Researcher: The target is an mRNA-degrading endonuclease toxin from an Actinomycetes MazEF module. How does a nanobody cover exposed hydrophobic side chains at this site while accommodating the charges and backbone groups around them?

The target sequence is: MTKFARGQVWRADVPFNDEPAAGKYRPVVVIGISKFGNDEDGVLLVVPVTSFGDGGSPRNGDVVIDDHSQAGLKGRSWARARRLWGLSPRALDAQKGSTGTVSPEVMSAILTEVEKLF

The starting nanobody is: QVQLVESGGGSVQAGGSLRLSCAASGVISSIIQMGWFRQAPGKQREFVAAILIPLRRAYYADSVKGRFTITRDNAKNTMYLQMDSLKPEDTAVYYCNALRWTRGGGDADYWGQGTQVTVSS

Backbone model:
Amino acid sequence: MTKFARGQVWRADVPFNDEPAAGKYRPVVVIGISKFGNDEDGVLLVVPVTSFGDGGSPRNGDVVIDDHSQAGLKGRSWARARRLWGLSPRALDAQKGSTGTVSPEVMSAILTEVEKLF
Amino acid sequence: QVQLVESGGGSVQAGGSLRLSCAASGVISSIIQMGWFRQAPGKQREFVAAILIPLRRAYYADSVKGRFTITRDNAKNTMYLQMDSLKPEDTAVYYCNALRWTRGGGDADYWGQGTQVTVSS
């Protein structure tokens, strides 16, 4: 049974640029998973989420999440689509489940920005 | 449709080296990740190494870090796994994998037929 699905929002420890081991625990949007027999042994592809309330502003390639309640986010946020990251699904073992799901429209926008990295 | 063809497997003594290749063909423009997995008899298929193509970022299982190196030749759509300091525990069928995502959702994995690597004492 697959635990993860595209569009789900989870929380994960995402590294800083200058201290990868010291990351920041933040929301991430799942864009895919490579299955290795089961989800726990795969690689989960995610993009990190930043809240407007945390300061800063969207940059080129960021996708605003206007339907934040559906995603389980407290306020307006943006997905950092060009900061695509790979992590072990086991990094999410402590969580009961996803906090929500981004809309198909937001997901499509994220995928479009990720495709520009190609 | 994506087709993956592995090559480079064989037999080698412990401490030796092998280089695996995986050539990708077909509808490859939406492949976001390529990787290697292995399966020993009686065991589940396990992750070995992968490359996240847009960022050219490599990932490795702990058991192979420092010994295996994954690279990709974009012009030839070919991925390589350089395997050094091989151990008998590395004996397995090695599979090339590609993750192709679609806007319709869901994971779209493609797998090669596998190539045998045998490491003898």
């Amino acid at each position: 049974m697959t635990k993860f699905a595209r569009g789900q929002v989870w929380r994960a420890d995402v590294p800083f640029n200058d201290e990868p081991a010291a990351g920041k625990y933040r929301p991430v949007v799942v864009i895919g998973i490579s299955k290795f027999g089961n989800d726990e042994d795969g690689v989960l592809l995610v993009v990190p989420v930043t809240s407007f309330g945390d300061g800063g502003s969207p940059r080129n390639g960021d996708v605003v999440i206007d339907d934040h309640s559906q995603a389980g986010l407290k306020g307006r946020s943006w997905a950092r689509a060009r900061r695509l990251w790979g992590l072990s699904p086991r990094a999410l073992d402590a969580q009961k489940g996803s906090t929500g799901t981004v809309s198909p429209e937001v997901m499509s926008a994220i995928l479009t920005e990720v495709e520009k990295l190609f | 449709q994506v087709q993956l063809v592995e090559s480079g497997g064989g037999s080698v003594q412990a401490g030796g080296s092998l280089r695996l290749s995986c050539a990708a063909s077909g509808v490859i423009s939406s492949i976001i990740q390529m990787g290697w997995f292995r399966q020993a008899p009686g065991k589940q298929r396990e992750f070995v190494a992968a490359i996240l193509i847009p960022l050219r970022r490599a990932y490795y299982a702990d058991s192979v870090k420092g010994r295996f190196t994954i690279t990709r030749d974009n012009a030839k759509n070919t991925m390589y796994l350089q395997m050094d300091s091989l151990k008998p525990e590395d004996t397995a069928v090695y599979y090339c994998n590609a993750l192709r995502w679609t806007r319709g959702g869901g994971d779209a994995d493609y797998w090669g037929q596998g190539t045998q690597v045998t490491v003898s004492s």

Modeller: Every outcome here is inferred from computed structures, and neither structures nor outcomes are measured. Numbering runs sequentially along each chain, not by an antibody scheme. Each step makes replacements in the working design, the best binder so far.

Researcher: What happens with Q33N and G104S?

Modeller: Q33 in CDR1 hydrogen-bonds to target S34, while G104 in CDR3 has no steady contact. The pair is predicted to bind better and is kept. N33 trades that bond for packing against target L45, and S104 grazes target R6. The shorter amide may fit more closely, but neither replacement is isolated.

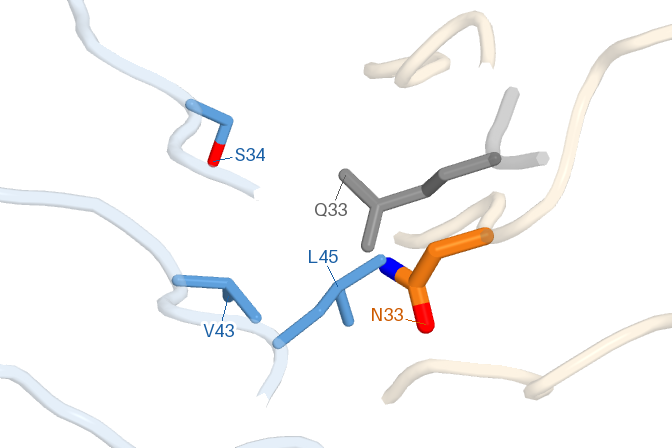
Q33N beside target S34, V43 and L45, with the old side chain gray, the new one orange and target residues blue. Only one of the repeated predictions is pictured each time, with dashes for its possible hydrogen bonds; the text follows the consensus of the predictions, so the two can differ.

Researcher: And L55P with W101L?

Modeller: L55 in CDR2 rests on target L84 and L117; W101 in CDR3 covers target I31, L111, V114, E115 and F118. The pair is predicted to be tolerated, without a gain, so the working design stays. P55 only brushes target L84, while L101 retains target L111 and V114, perhaps the packing that matters most there.

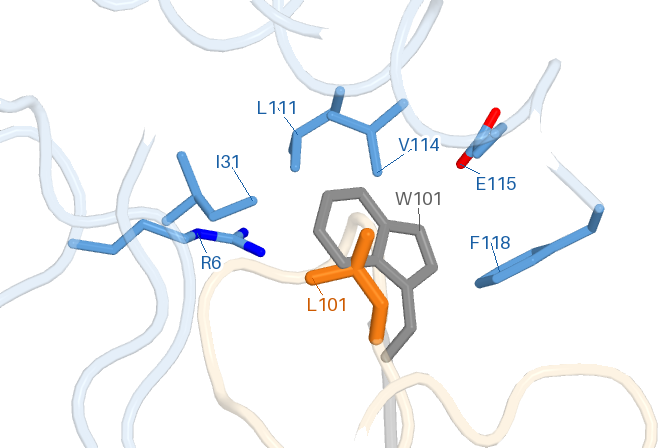
W101L among target L111, V114, E115 and F118.

Researcher: What about S29G and L52R?

Modeller: S29 in CDR1 grazes target F118, and L52 in CDR2 lies against target L84 and W85. The variant ranks far worse and is dropped. It has no reliable placement, so a charge intruding on hydrophobic packing is only a plausible explanation.

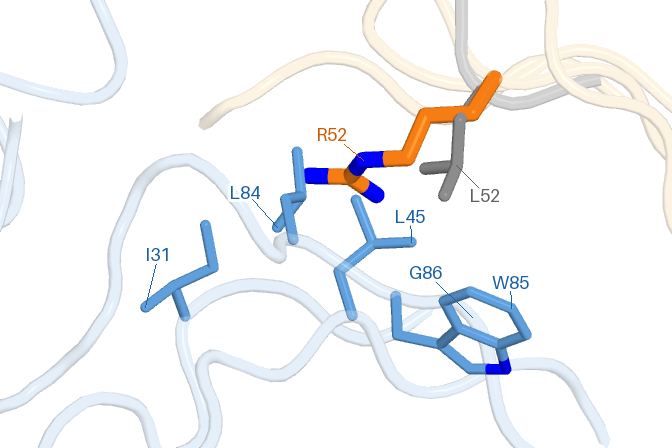
L52R overlaid on the earlier pose, near target L84 and W85.

Researcher: How do N97W, R103S and D109F fare in CDR3?

Modeller: N97 brushes target S34; D109 contacts it and bonds to the target K35 backbone. R103 hydrogen-bonds to target R6, S108 and T112, lies against L111 and forms a salt bridge with E115. The trio is predicted to be severely damaging and is discarded. Its pose is uncertain; lost polar bonds and added bulk could both contribute.

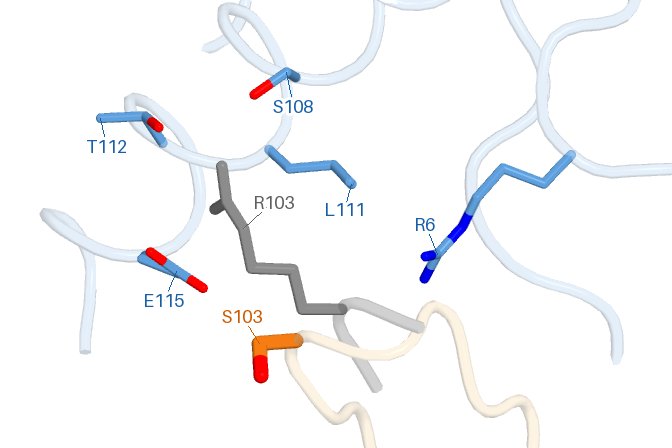
R103S overlaid on the earlier pose, near target S108, T112 and E115.

Researcher: What follows from N33L and R57K?

Modeller: N33 touches target L45. R57 in CDR2 lies on target W85 and bonds to the L84 backbone, near the target's similarly charged R83. The modelled interface deteriorates, so neither is kept. L33 meets target V43 instead, while K57 loses the packing and bond but remains near R83, probably keeping the repulsion without compensation.

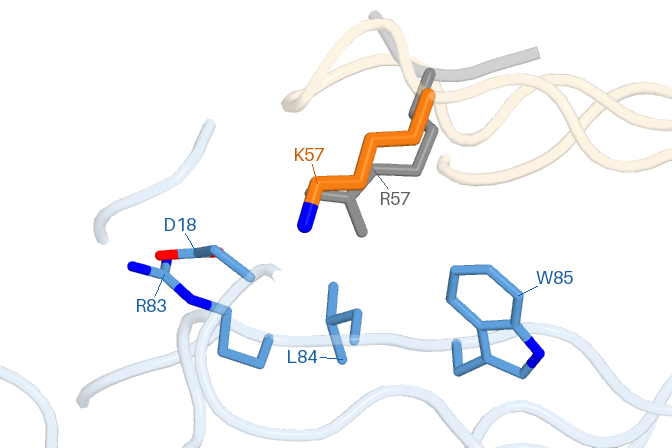
R57K beside target R83, L84 and W85.

Researcher: Take S30W with G105E.

Modeller: S30 in CDR1 skims target F118, and G105 in CDR3 skims target R6. The variant ranks about the same and is not adopted. In a different pose, W30 covers target L111, V114, E115 and F118, and E105 bonds to the R6 backbone. These added contacts do not explain the unchanged ranking.

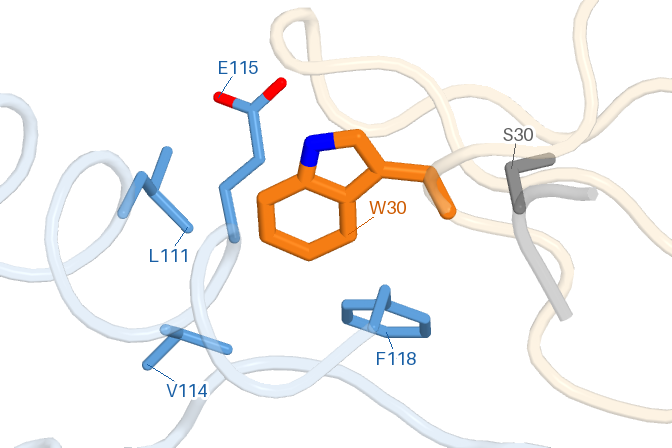
S30W near target L111, V114, E115 and F118.

Researcher: What do S30R, T102V and D107E do?

Modeller: S30 still skims target F118. In CDR3, the T102 backbone bonds to target R6, while D107 pairs with that arginine and bonds to the target I33 backbone. The combination is predicted to be advantageous and is carried forward. R30 lies on target F118 and forms a salt bridge with E115, which binder R103 gives up. V102 has no steady contact; E107 keeps the R6 pairing and meets target G32. Arginine plausibly suits an acid beside a hydrophobic patch, though credit cannot be divided.

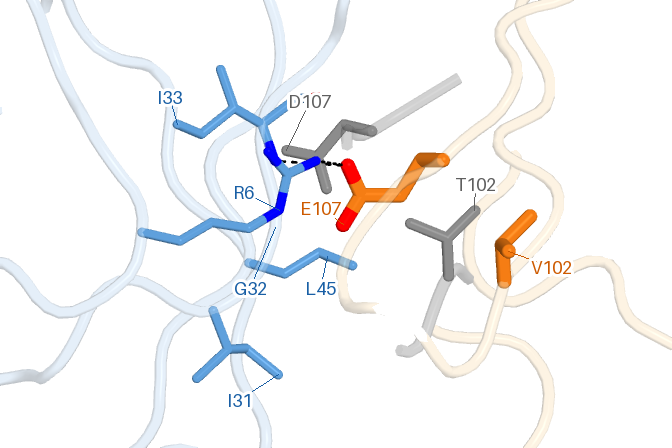
D107E and T102V near target R6, G32 and I33.

Researcher: And L55G with G105I?

Modeller: L55 sits against target L84 and L117, and G105 grazes target R6. This design is predicted to bind worse and is set aside. G55 loses the packing, I105 still only grazes R6, and binder E107 loses its salt bridge. Removing leucine probably leaves hydrophobic surface uncovered.

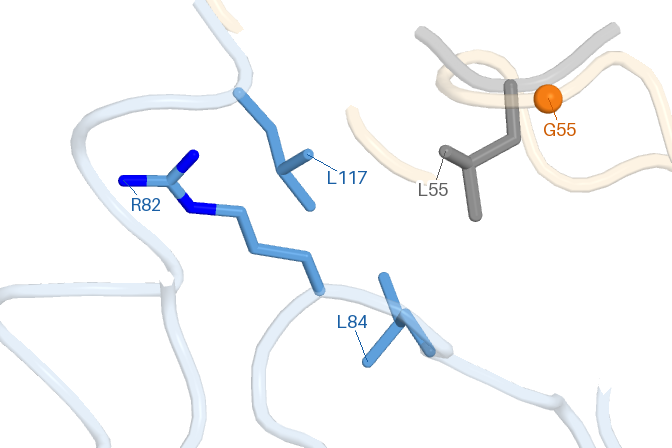
L55G beside target R82, L84 and L117.

Researcher: What about S29D and I32V?

Modeller: S29 brushes target F118, while I32 in CDR1 spans target L45, L84 and F118. The pair is predicted to be harmful and is not kept. D29 makes no steady contact, and V32 holds L45 and F118 but misses L84, suggesting that valine is too short.

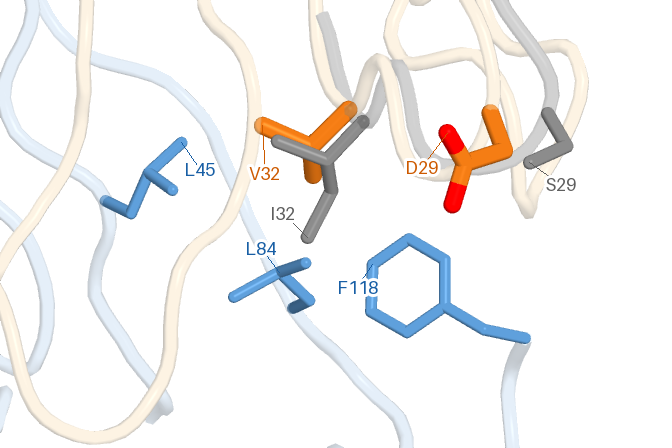
I32V and S29D near target L45, L84 and F118.

Researcher: How does R57K do with L99F?

Modeller: R57 lies on target W85 near R83, and L99 in CDR3 meets target S34 and L45. The variant is predicted to bind far worse and is rejected. No dependable pose emerges. Phenylalanine may crowd the site, but K57 also appears in an earlier losing pair.

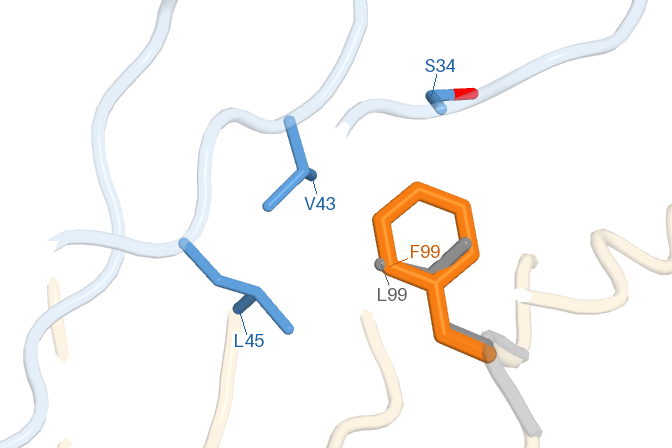
L99F overlaid on the earlier pose, near target S34, V43 and L45.

Researcher: And S29D with I32Y?

Modeller: Again S29 skims target F118, and I32 bridges target L45, L84 and F118. The modelled interface deteriorates sharply, leaving the working design unchanged. D29 has no steady partner, and Y32 misses L84, as valine does. Since both variants carry S29D, tyrosine appears the poorer fit, perhaps through its shape, despite contacts gained elsewhere.

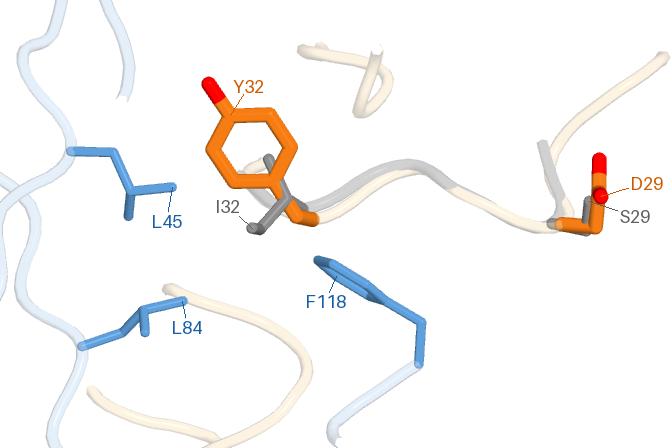
I32Y and S29D near target L45, L84 and F118.

Researcher: What comes of I31W and L55P?

Modeller: Binder I31 in CDR1 scarcely reaches target F118; L55 covers target L84 and L117. The pair ranks far worse, lacks a trustworthy pose and is dropped. Proline's earlier tolerance casts suspicion on the bulky tryptophan, although the accompanying residues differ.

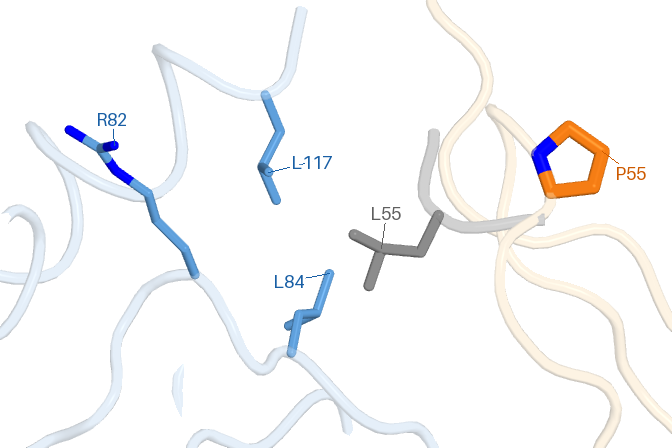
L55P overlaid on the earlier pose, near target L84 and L117.

Researcher: Consider W101L with D109S.

Modeller: W101 contacts target I31, L45, L111, V114 and F118 and hydrogen-bonds to E115. D109 bonds to target S34 and the K35 backbone. The modelled interface improves, and both enter the working design. L101 fits against target L111, V114 and E115, S109 keeps the S34 bond, and binder N97 gains one to S34, although E107 loses its contacts. Smaller side chains may let CDR3 settle more comfortably, but neither is tested alone.

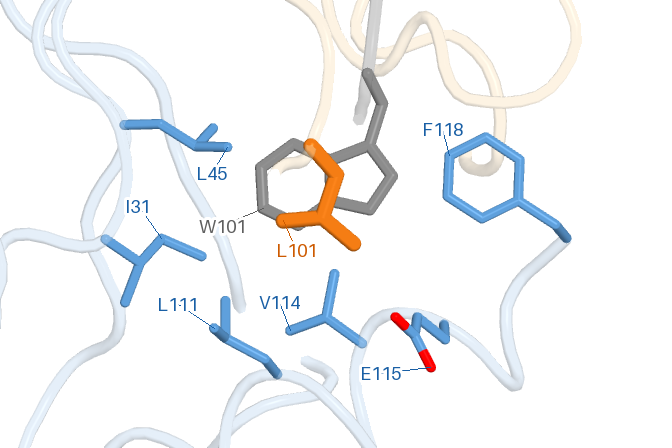
W101L among target L45, L111, V114, E115 and F118.

Researcher: What about I31V, Y59G and S109Y?

Modeller: Binder I31 grazes target F118, Y59 in CDR2 rests on target G86, and S109 bonds to target S34. Together they are predicted to be very harmful and are discarded. Without a reliable pose, lost aromatic packing and crowding around S34 remain guesses.

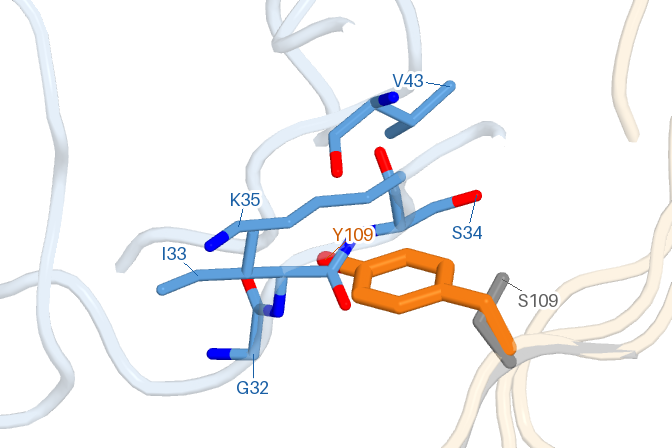
S109Y overlaid on the earlier pose, near target I33, S34 and K35.

Researcher: And I32W with L99F?

Modeller: I32 meets target L45, L84 and F118; L99 now lies along target G32, I33, S34 and L45. The result ranks worse and is not retained. W32 loses L84 and spreads onto target G32, I33 and S34, while F99 keeps only S34. The rings may compete for the same space.

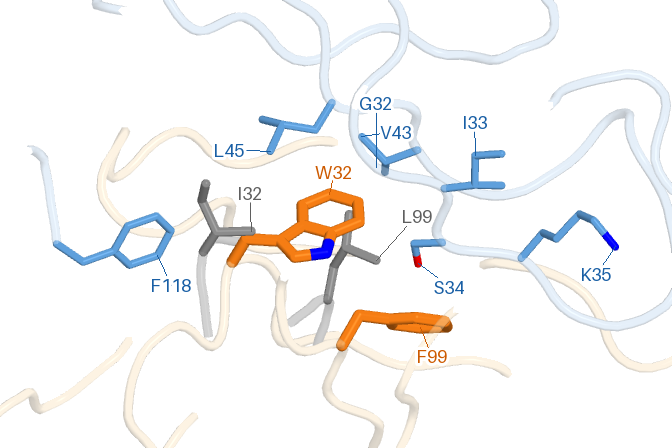
I32W and L99F near target G32, I33, S34, L45 and F118.

Researcher: How do Y59L and V102M fare?

Modeller: Y59 covers target G86, and the V102 backbone now bonds to target R6. The pair is predicted to be damaging, so both are left behind. L59 touches target V43 and G86, but M102 has no steady contact, and binder R103 also loses its bond to R6. A disturbed CDR3 backbone could be responsible.

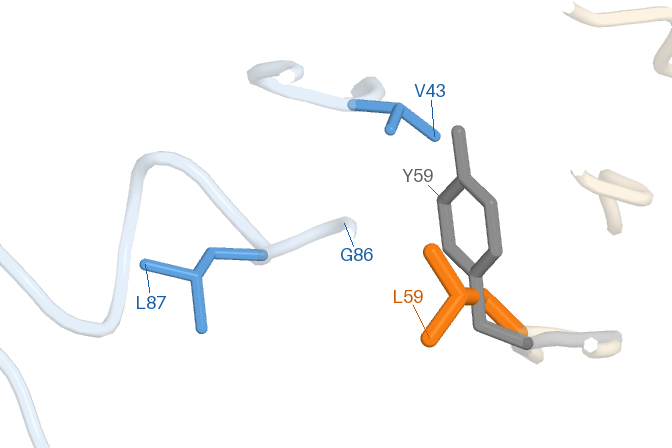
Y59L near target V43 and G86, with the old binder overlaid on the new pose.

Researcher: What happens with L55G and S104N?

Modeller: L55 contacts target L84 and L117, while S104 brushes target R6. This variant is predicted to bind far worse and is dropped. Neither new residue holds a steady contact. Both designs containing G55 lose ground, which suggests that the missing packing matters.

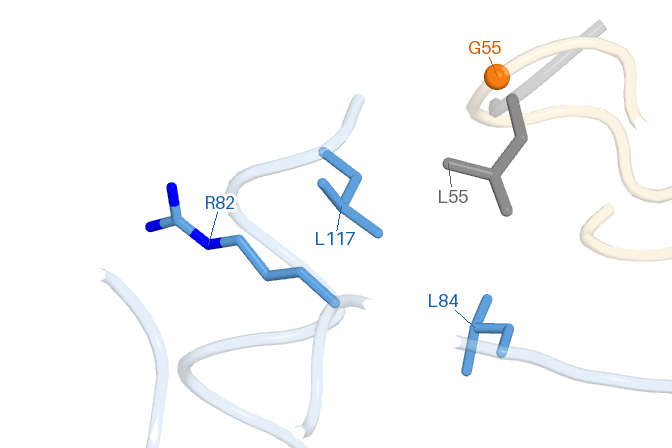
L55G near target R82, L84 and L117.

Researcher: And L101T with S104H?

Modeller: L101 lies against target L111, V114 and E115, and S104 skims target R6. The modelled interface deteriorates, and the working design stands. Both positions lose contact, and binder R30 loses its salt bridge to E115. Threonine is probably too short and polar for this helix face.

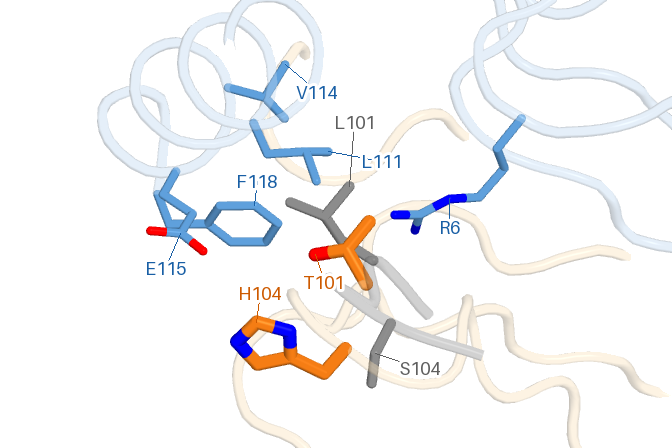
L101T and S104H near target R6, L111, V114 and E115.

Researcher: What about I31M and L99Q?

Modeller: Binder I31 grazes target F118, and L99 covers target G32, I33, S34 and L45. The pair ranks worse and is not adopted. The pose shifts: M31 still only grazes F118, while Q99 exchanges the packing for a bond to the target K35 backbone. That bond apparently cannot repay the lost hydrophobic cover.

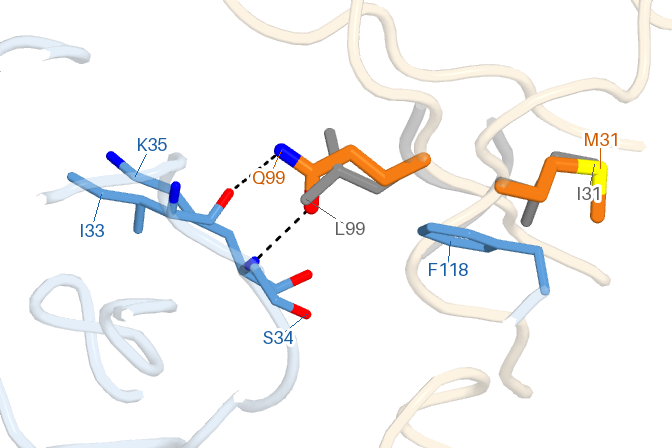
L99Q and I31M near target S34, K35 and F118, with the old binder overlaid on the new pose.

Researcher: Which design is best overall?

Modeller: The one carrying S30R, Q33N, W101L, T102V, G104S, D107E and D109S. It is predicted to bind far better than the start, with a confidently modelled interface.

Its sequence is: QVQLVESGGGSVQAGGSLRLSCAASGVISRIINMGWFRQAPGKQREFVAAILIPLRRAYYADSVKGRFTITRDNAKNTMYLQMDSLKPEDTAVYYCNALRLVRSGGEASYWGQGTQVTVSS

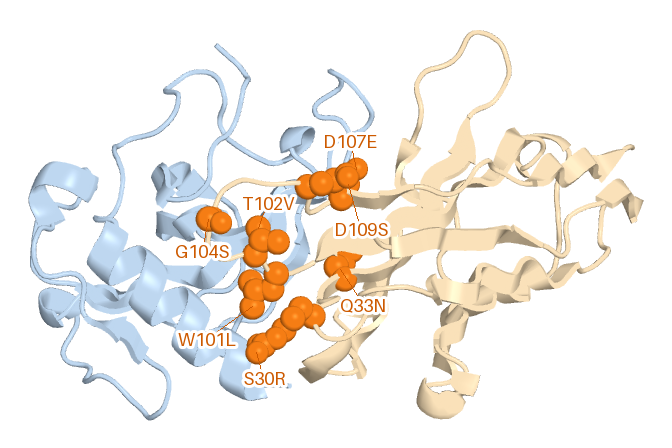
The final complex, with the target pale blue, the binder pale orange and side chains that differ from the start as orange spheres.

Researcher: What does this target want from a binder?

Modeller: The predictions favor medium-sized aliphatic side chains over the hydrophobic surface. Binder I32 spans target L45, L84 and F118; binder L52, P54 and L55 together cover target L84, W85, L117 and F118. Leucine at 99 suits target L45 and the G32 to S34 strand, and leucine at 101 suits the target helix at L111 and V114. Binder aromatics extend the cover, with F37 and F47 on target V43 and Y59 on target G86.

Around that core, they favor matched polar groups: binder R30 and R103 at target E115, with R103 also bonding to target S108 and T112, and compact binder N97 and S109 at target S34. The binder backbone at 102 and 103 holds target R6, and binder R57 lies along target W85.

They disfavor variants with aromatic rings at 32 or 99, valine at 32, glycine at 55, or charged or polar replacements for the leucines at 52, 99 and 101. Because replacements come in groups, these individual preferences remain inferences. Fit appears to count for more than size, since extra contacts alone do not ensure a better prediction.